# Reading a nanobody interface, mutant by mutant

The starting design is a 116-residue nanobody, and modelling cannot say with confidence how it sits on its target, a DUF4864 domain-containing protein from Saccharospirillum. Every structure and binding outcome here is computed, with no measurement behind it.

Target sequence: MKRWLGIAMMGLGLATAALAENTTPPEEFQPLITQQLGALQNGDADTAYGFADAGIKRQFGSPDRFYRMVQQGYRPLIDFTVMRFEEARDGGDAWIQPIWLRDREGDEYMAYYAMRLNSEDQWRIAGVQLTPYQSQAF

Starting nanobody: QLQLVESGGGLVQAGGSMRLSCAASGTIFIGYMGWHRQAPGKQRELVAKIMGLATFYDDSVKGRFTISRDNTKNTVYLQMNSLKVEDTAVYYCAATDIVFVDRTYWGQGTQVTVSS

Folding the sequences together gives this model.
Amino acid sequence: MKRWLGIAMMGLGLATAALAENTTPPEEFQPLITQQLGALQNGDADTAYGFADAGIKRQFGSPDRFYRMVQQGYRPLIDFTVMRFEEARDGGDAWIQPIWLRDREGDEYMAYYAMRLNSEDQWRIAGVQLTPYQSQAF
Amino acid sequence: QLQLVESGGGLVQAGGSMRLSCAASGTIFIGYMGWHRQAPGKQRELVAKIMGLATFYDDSVKGRFTISRDNTKNTVYLQMNSLKVEDTAVYYCAATDIVFVDRTYWGQGTQVTVSS
């Protein structure tokens, strides 16, 4: 009686190929971030704070404190005139969504949004790093 | 896991200058970076930090110290000018993770000694 080990190997090969094509970034990031940026530009601290995850909410404690920190340290998230989404990356603990921004004075920035699912399977903003743009970056 | 490596400490005469560096490895997405110091017999205290585009300084170092960041290297610098004997301390780099913003990571420290 021969063993059927060869048949199982053929099934694994097909599954592996299918999984390799499912690494695209979640489509929810760009609409969610666009809504937060719109809220920040409109001075709607409550709505902008609502997109933040629990860690950000613990750090700032209120929408008004959150918005004031954005004004002090992340002003290009409010003052940009042009924005472009760059390719998102799976960073392991969170997805990273880069955004290129240009302000009214022509200064350019990269904003790196960290995106995570909460316990209700909703995408939330876990953090943002804002840096001046380096010319060779994609 | 985020790792911080300080460099640039040593011995300097009062009135002199020194530049500290802190390179972060293991992630490129850091929430803030900063410098703390601990003098003998004292508690560790904030010296300077960068968060986003904003910088913050302790009053004792304003006008003498400048913090800066190189975005391409995940490195923060502390330029220390007009050094005083009371600036003598172990200087620690600190950073937060962009994802876990309530965590603070610390370097091992670098000794700065200002002689009279």

Residues are numbered sequentially along each chain, not by an antibody scheme, and CDR1 to CDR3 are the nanobody's binding loops. Each mutant is built from and compared with the reference, the best design so far. Its changes carry forward only if it wins.

## Ile30Leu, Leu53Val and Val101Ser

How does this trio, one change per loop, look for binding? Poor: predicted binding deteriorates. Two hydrophobic side chains are reshaped and a third turns polar, but neither design has a reliable pose, so contacts cannot explain the result.

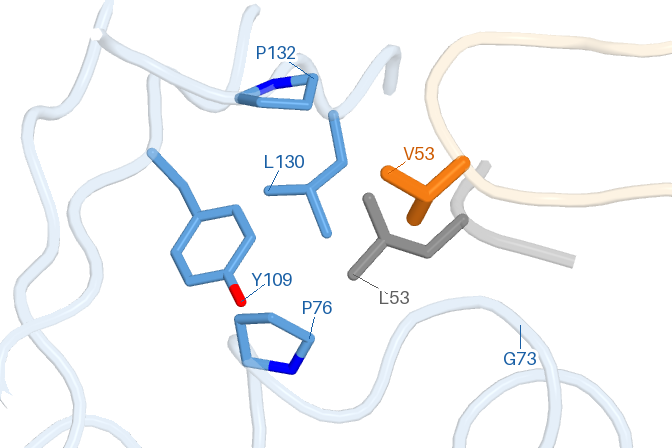
Leu53Val near target Pro76, Tyr109 and Leu130, with the old side chain gray, the new one orange and target residues blue. Here and below, any dashes link polar atoms that lie close in one sampled model; the text counts only contacts that most of the models share.

## Ile98Leu and Val99Thr

How does this CDR3 pair stack up against the reference? Behind it, the prediction says. Leucine moves a branch point and threonine trades a methyl for a hydroxyl, but again there is no dependable interface to interpret.

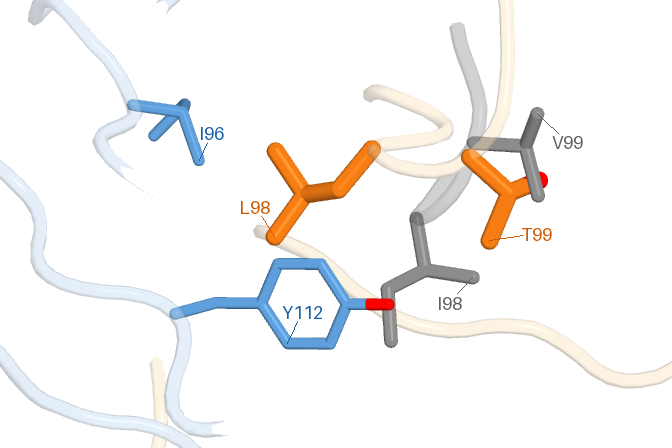
Ile98Leu and Val99Thr near target Ile96 and Tyr112, with the old binder overlaid on the new pose.

## Phe29Tyr and Val99Thr

Would these changes be a step backward? No, they are a large predicted step forward, and this mutant becomes the reference.

The nanobody now has a defined pose. In CDR1, Tyr29 rests against Ile96 and Tyr112 on the target's strands, a natural setting for an aromatic ring. In CDR3, Thr99 touches target Ala94, and its backbone hydrogen-bonds to target Arg116. Val99Thr also appears in the previous, losing mutant, so it guarantees nothing, but neither change is tested alone.

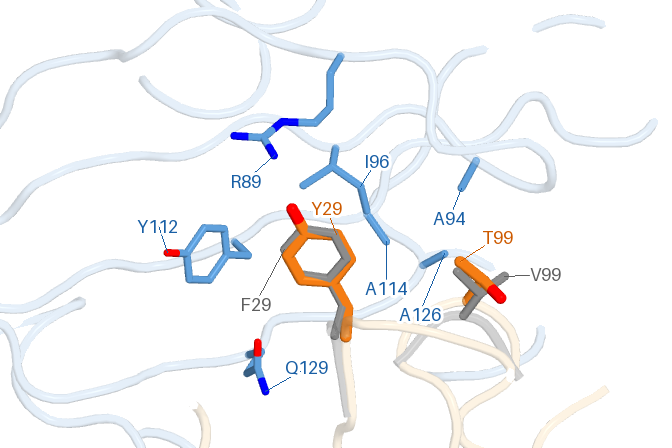
Phe29Tyr and Val99Thr with target Arg89, Ala94, Ile96 and Tyr112.

## Ile98Leu, Thr99Ser and Asp102Glu

If built, would this mutant beat the reference? Probably not; it is predicted to fall far short.

In the reference, binder Ile98 lies against target Ala114 and Gly127 to Gln129, sharing a backbone hydrogen bond with Gly127. Binder Thr99 meets target Ala94, and binder Asp102 forms a salt bridge with target Arg58. The mutant has no clear pose despite its conservative chemistry, suggesting that CDR3 needs a precise shape.

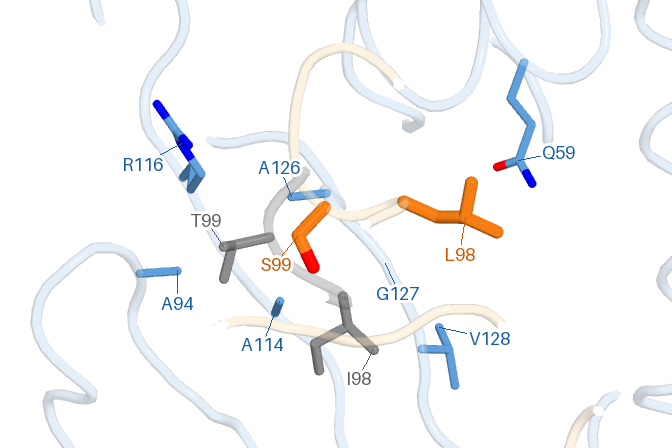
Ile98Leu and Thr99Ser, overlaid on the earlier pose, near target Ala94, Ala114 and Gly127.

## Gly52Leu and Val101Leu

With these leucines swapped in, does the binder hold on any differently? Yes, its predicted hold is far weaker.

The reference's Gly52 backbone hydrogen-bonds to target Tyr74, while its Val101 nestles against Gly55 and Ile56 on a target helix. The mutant cannot be placed reliably, perhaps because added bulk crowds one or both spots.

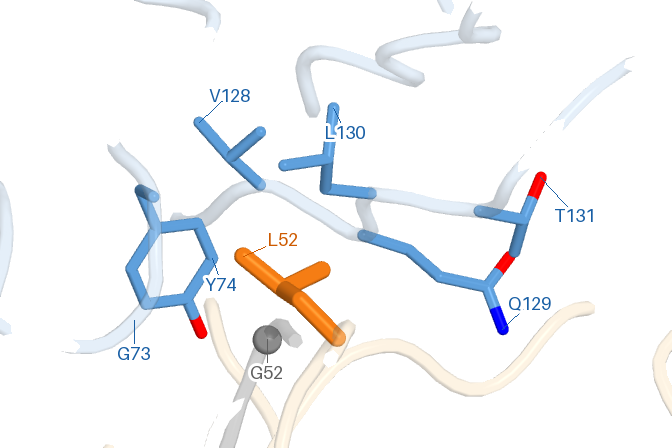
Gly52Leu, overlaid on the earlier pose, near target Gly73, Tyr74 and Leu130.

## Tyr29Leu, Ile98Ser and Asp102His

How does this combination look for binding? Very poor: computed binding drops steeply.

It removes the ring beside target Ile96 and Tyr112, the hydrophobic bulk over target Ala114 and the negative charge facing target Arg58. No trustworthy pose remains, and any of these losses could be responsible.

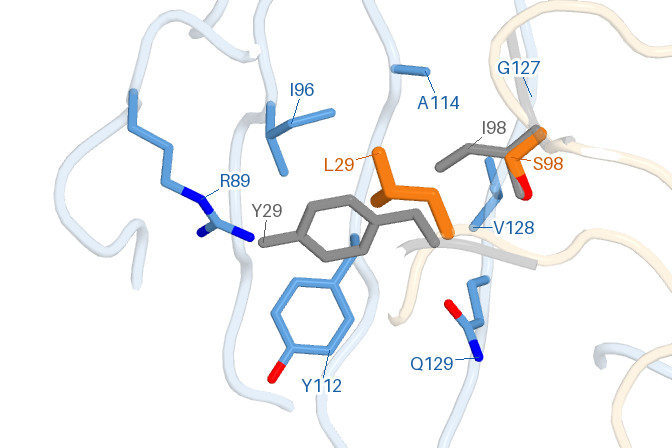
Ile98Ser and Tyr29Leu with target Ile96, Tyr112 and Ala114.

## Ala54Tyr and Ile98Leu

Where does this pair stand against the reference? Far behind in predicted binding.

Binder Tyr54 keeps alanine's contact with target Gln72 and adds Met69. Binder Leu98 also reaches further, to target Ile96 and Tyr112, but loses the backbone bond with Gly127. The binder's Thr99 gives up target Ala94 and Arg116 for Gly91, its Asp102 gains a salt bridge to Arg116, and its Phe56 leaves Gln72. The new contacts may not make up for the lost backbone bonds.

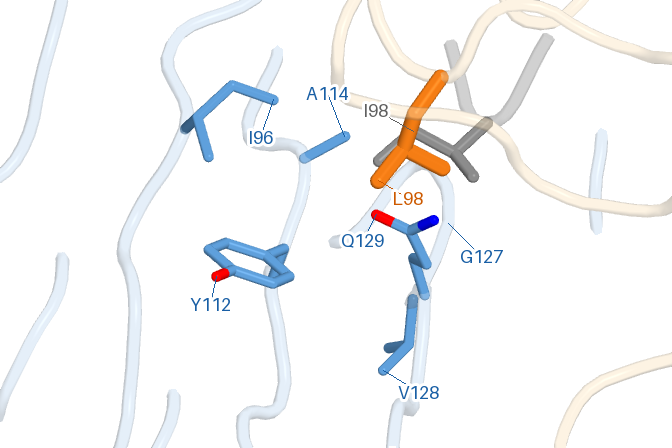
Ile98Leu among target Ile96, Tyr112, Ala114 and Gly127.

## Tyr29Met and Met51Leu

Would a nanobody carrying these changes outdo the reference? Probably not; it is expected to bind far worse.

A flexible chain replaces the ring against target Ile96 and Tyr112, and branched leucine replaces the unbranched methionine against target Met69 and Tyr74. Either could spoil the fit, but the pose is too uncertain to tell.

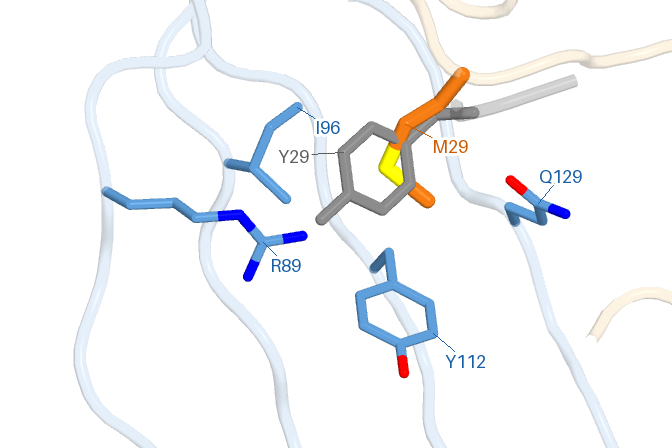
Tyr29Met beside target Arg89, Ile96 and Tyr112.

## Tyr29Gln, Ile30Leu and Ala54Ile

Would this trio set the binder back? Yes, predicted binding worsens greatly.

Glutamine offers target Ile96 and Tyr112 a polar amide in place of a ring. Also altered are binder Ile30, whose backbone bonds to target Gln129, and binder Ala54, which touches target Gln72. No firm pose emerges, and the effects cannot be separated.

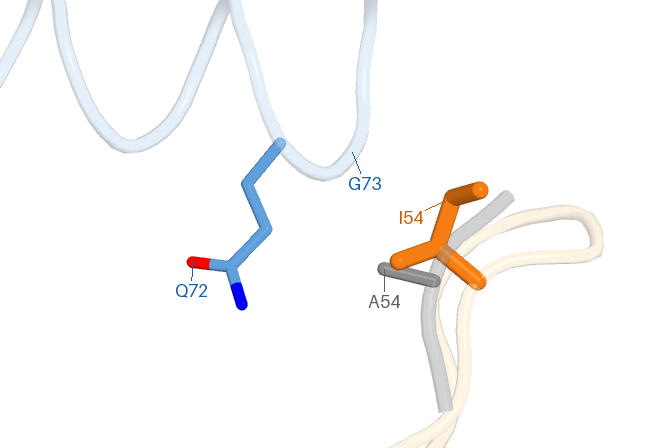
Ala54Ile, overlaid on the earlier pose, beside target Gln72 and Gly73.

## Tyr29Arg and Val101Ala

Does this pair alter the binder's grip? Yes, the modelled grip weakens sharply.

Arginine brings a charge to the position facing target Ile96 and Tyr112, while alanine offers less surface to target Gly55 and Ile56. Poorer hydrophobic packing is plausible, though there is no dependable pose to confirm it.

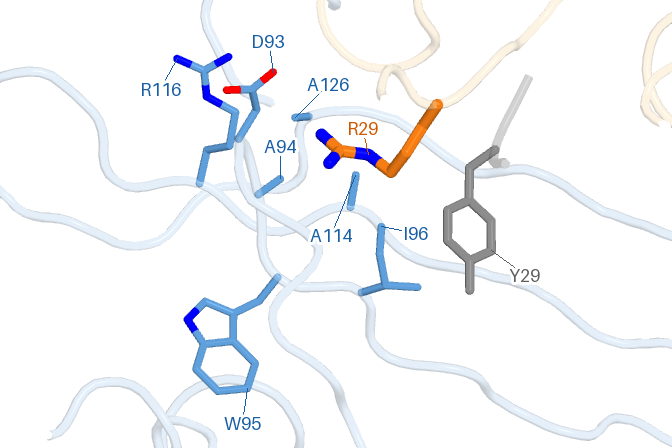
Tyr29Arg, overlaid on the earlier pose, with target Ala94, Ile96 and Ala114.

## Met51Gly, Phe100Gln and Val101Phe

What is the binding outlook for these three? Poor, with a large predicted decline.

Glycine removes the side chain meeting target Met69 and Tyr74, glutamine replaces the ring against target Asp93, and phenylalanine adds bulk by target Gly55 and Ile56. The mutant's placement is unresolved, so a cavity or crowding is only a guess.

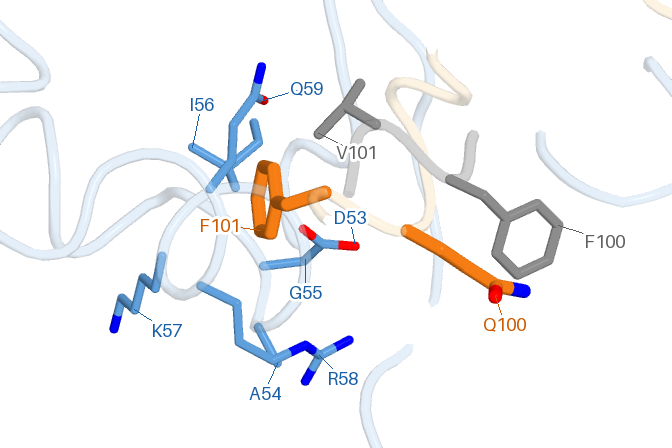
Val101Phe and Phe100Gln, overlaid on the earlier pose, near target Gly55, Ile56 and Arg58.

## Phe56Thr and Val101Tyr

How does this mutant compare with the reference? It trails far behind in computed binding.

Binder Phe56 covers target Met69 and Gln72, whereas the smaller threonine finds no lasting contact. Binder Tyr101 keeps target Gly55 and hydrogen-bonds to Arg116, but leaves target Ile56. The pose shifts, costing the binder its Thr99 contacts and its Asp102 salt bridge, losses that seem to outweigh the new bond.

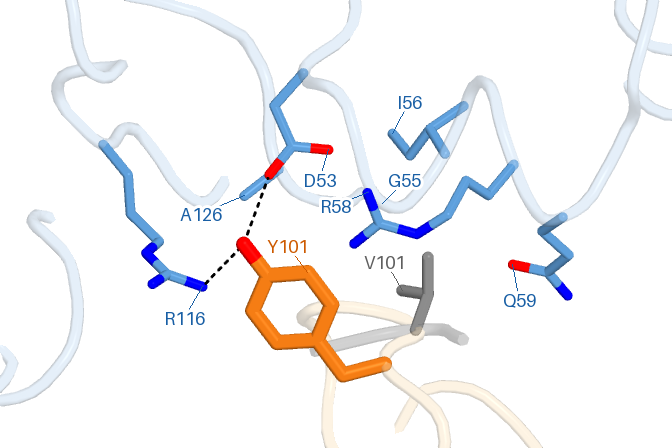
Val101Tyr with target Gly55, Ile56, Arg58 and Arg116.

## Ile28Val, Met51Gln and Phe100Asn

Assuming this mutant were made, would it beat the reference? Most likely, yes: predicted binding improves, and it becomes the new reference.

Binder Gln51 keeps methionine's contacts with target Met69 and Tyr74, offering similar reach with a polar tip. Binder Ile28 only grazes target Gln129, and valine makes no stable contact there. Binder Asn100 brushes target Arg116, where phenylalanine leaned on Asp93. A polar residue may suit those charged neighbours better, but the contacts do not single out a cause.

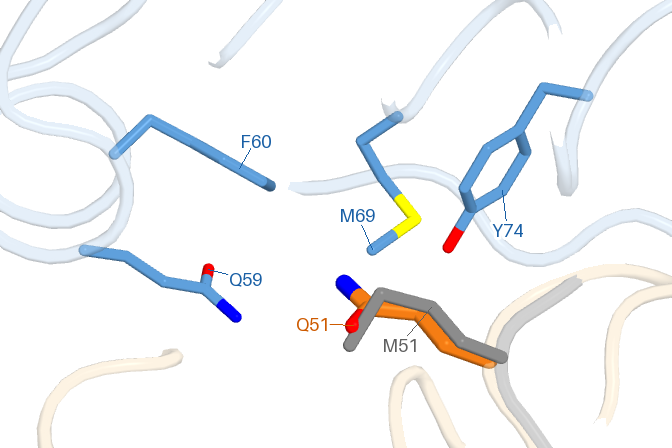
Met51Gln with target Phe60, Met69 and Tyr74.

## Ile98Leu and Asp102Asn

If we swap in this pair, does the binder's hold change? Yes, it is predicted to loosen.

Binder Leu98 again lacks the backbone bond to target Gly127, and it drops the contact Ile98 now makes with target Tyr112. Neutral Asn102 cannot keep the salt bridge to target Arg58, and neighbouring Val101 comes away from target Gly55 and Ile56. Both changes plausibly contribute.

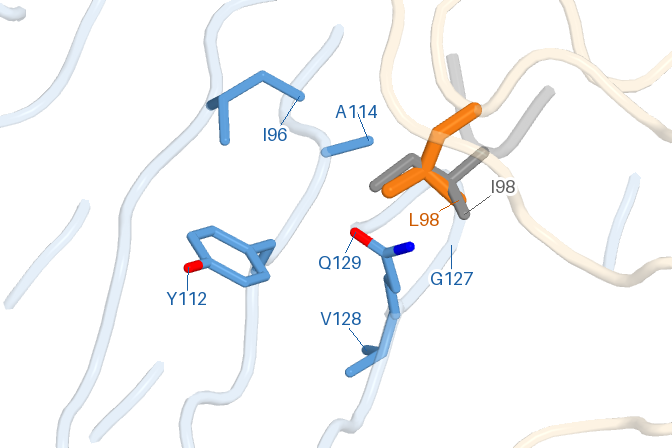
Ile98Leu with target Tyr112, Ala114 and Gly127.

## Phe56Ile and Ile98Val

How do these smaller side chains look for binding? Poor: the predicted loss is large.

The binder gives up its ring against target Met69 and Gln72, and trims a carbon from the side chain over target Tyr112 and Ala114. No convincing pose remains, hinting that hydrophobicity alone is not enough at one or both sites.

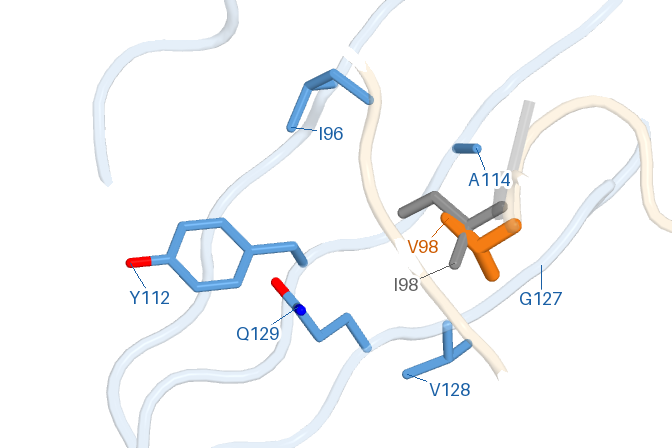
Ile98Val, overlaid on the earlier pose, near target Tyr112, Ala114 and Gly127.

## Ile30Gly and Val101Tyr

Would this pair be a backward step? Yes, predicted binding is far worse.

Binder Gly30 only skims target Gly127 to Gln129, without Ile30's backbone bond to Gln129. Binder Tyr101 keeps valine's partners, adds target Gln59 and hydrogen-bonds to the backbone of target Ala126. Framework Asn71 gains bonds to target Gln129 and Thr131, but binder Ile98 loses target Tyr112 and Gly127, backbone bond included. Again, new contacts appear to be poor compensation for disturbed anchors.

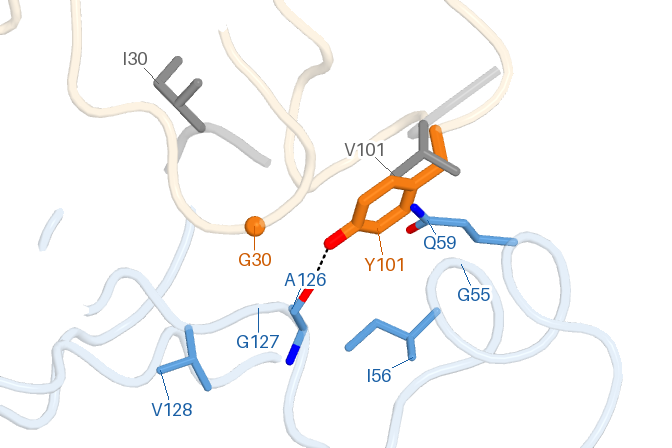
Val101Tyr and Ile30Gly near target Gly55, Gln59 and Ala126, with the old binder overlaid on the new pose.

## What this target wants from a binder

The best design carries Ile28Val, Phe29Tyr, Met51Gln, Val99Thr and Phe100Asn. It is predicted to bind far better than the start, with moderate confidence in the interface.

Final nanobody: QLQLVESGGGLVQAGGSMRLSCAASGTVYIGYMGWHRQAPGKQRELVAKIQGLATFYDDSVKGRFTISRDNTKNTVYLQMNSLKVEDTAVYYCAATDITNVDRTYWGQGTQVTVSS

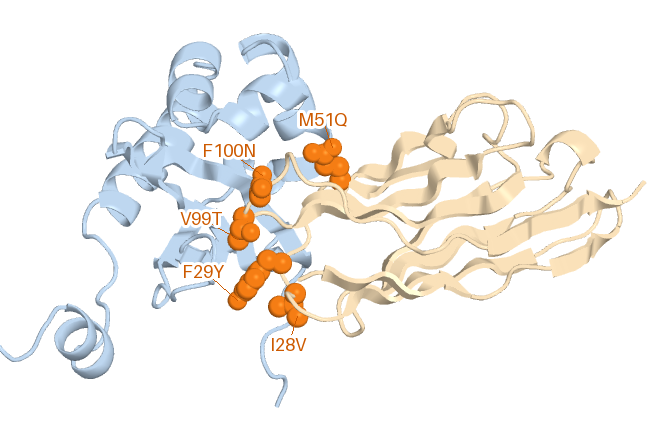
The final complex, with the target pale blue, the binder pale orange and side chains that differ from the start as orange spheres.

Changes always come in groups here, so preferences at single positions are inferences. Along the target's strands, the predictions favor binder Tyr29, which lies on target Ile96 and Tyr112 and, in the final model, hydrogen-bonds to Arg89. They also favor binder Ile30, Ile98 and Thr99, whose backbones bond to target Gln129, Gly127 and Arg116 respectively.

In CDR2, they favor a long, flexible Gln51 against target Met69 and Tyr74, a tiny Gly52 bonded to that tyrosine, and an aromatic Phe56 over target Met69 and Gln72. The binder's hydrophobic Leu53 sits among target Pro76, Tyr109, Leu130 and Pro132 and shares a backbone bond with Gly73. In CDR3, a compact Val101 suits target Gly55 and Ile56, and an acidic Asp102 pairs with target Arg58.

The predictions argue against replacing the binder's Tyr29, Ile98, Val101 or Asp102, since every mutant that does so falls behind, even with close chemical relatives. Above all, they disfavor extra side-chain contacts bought at the cost of backbone hydrogen bonds.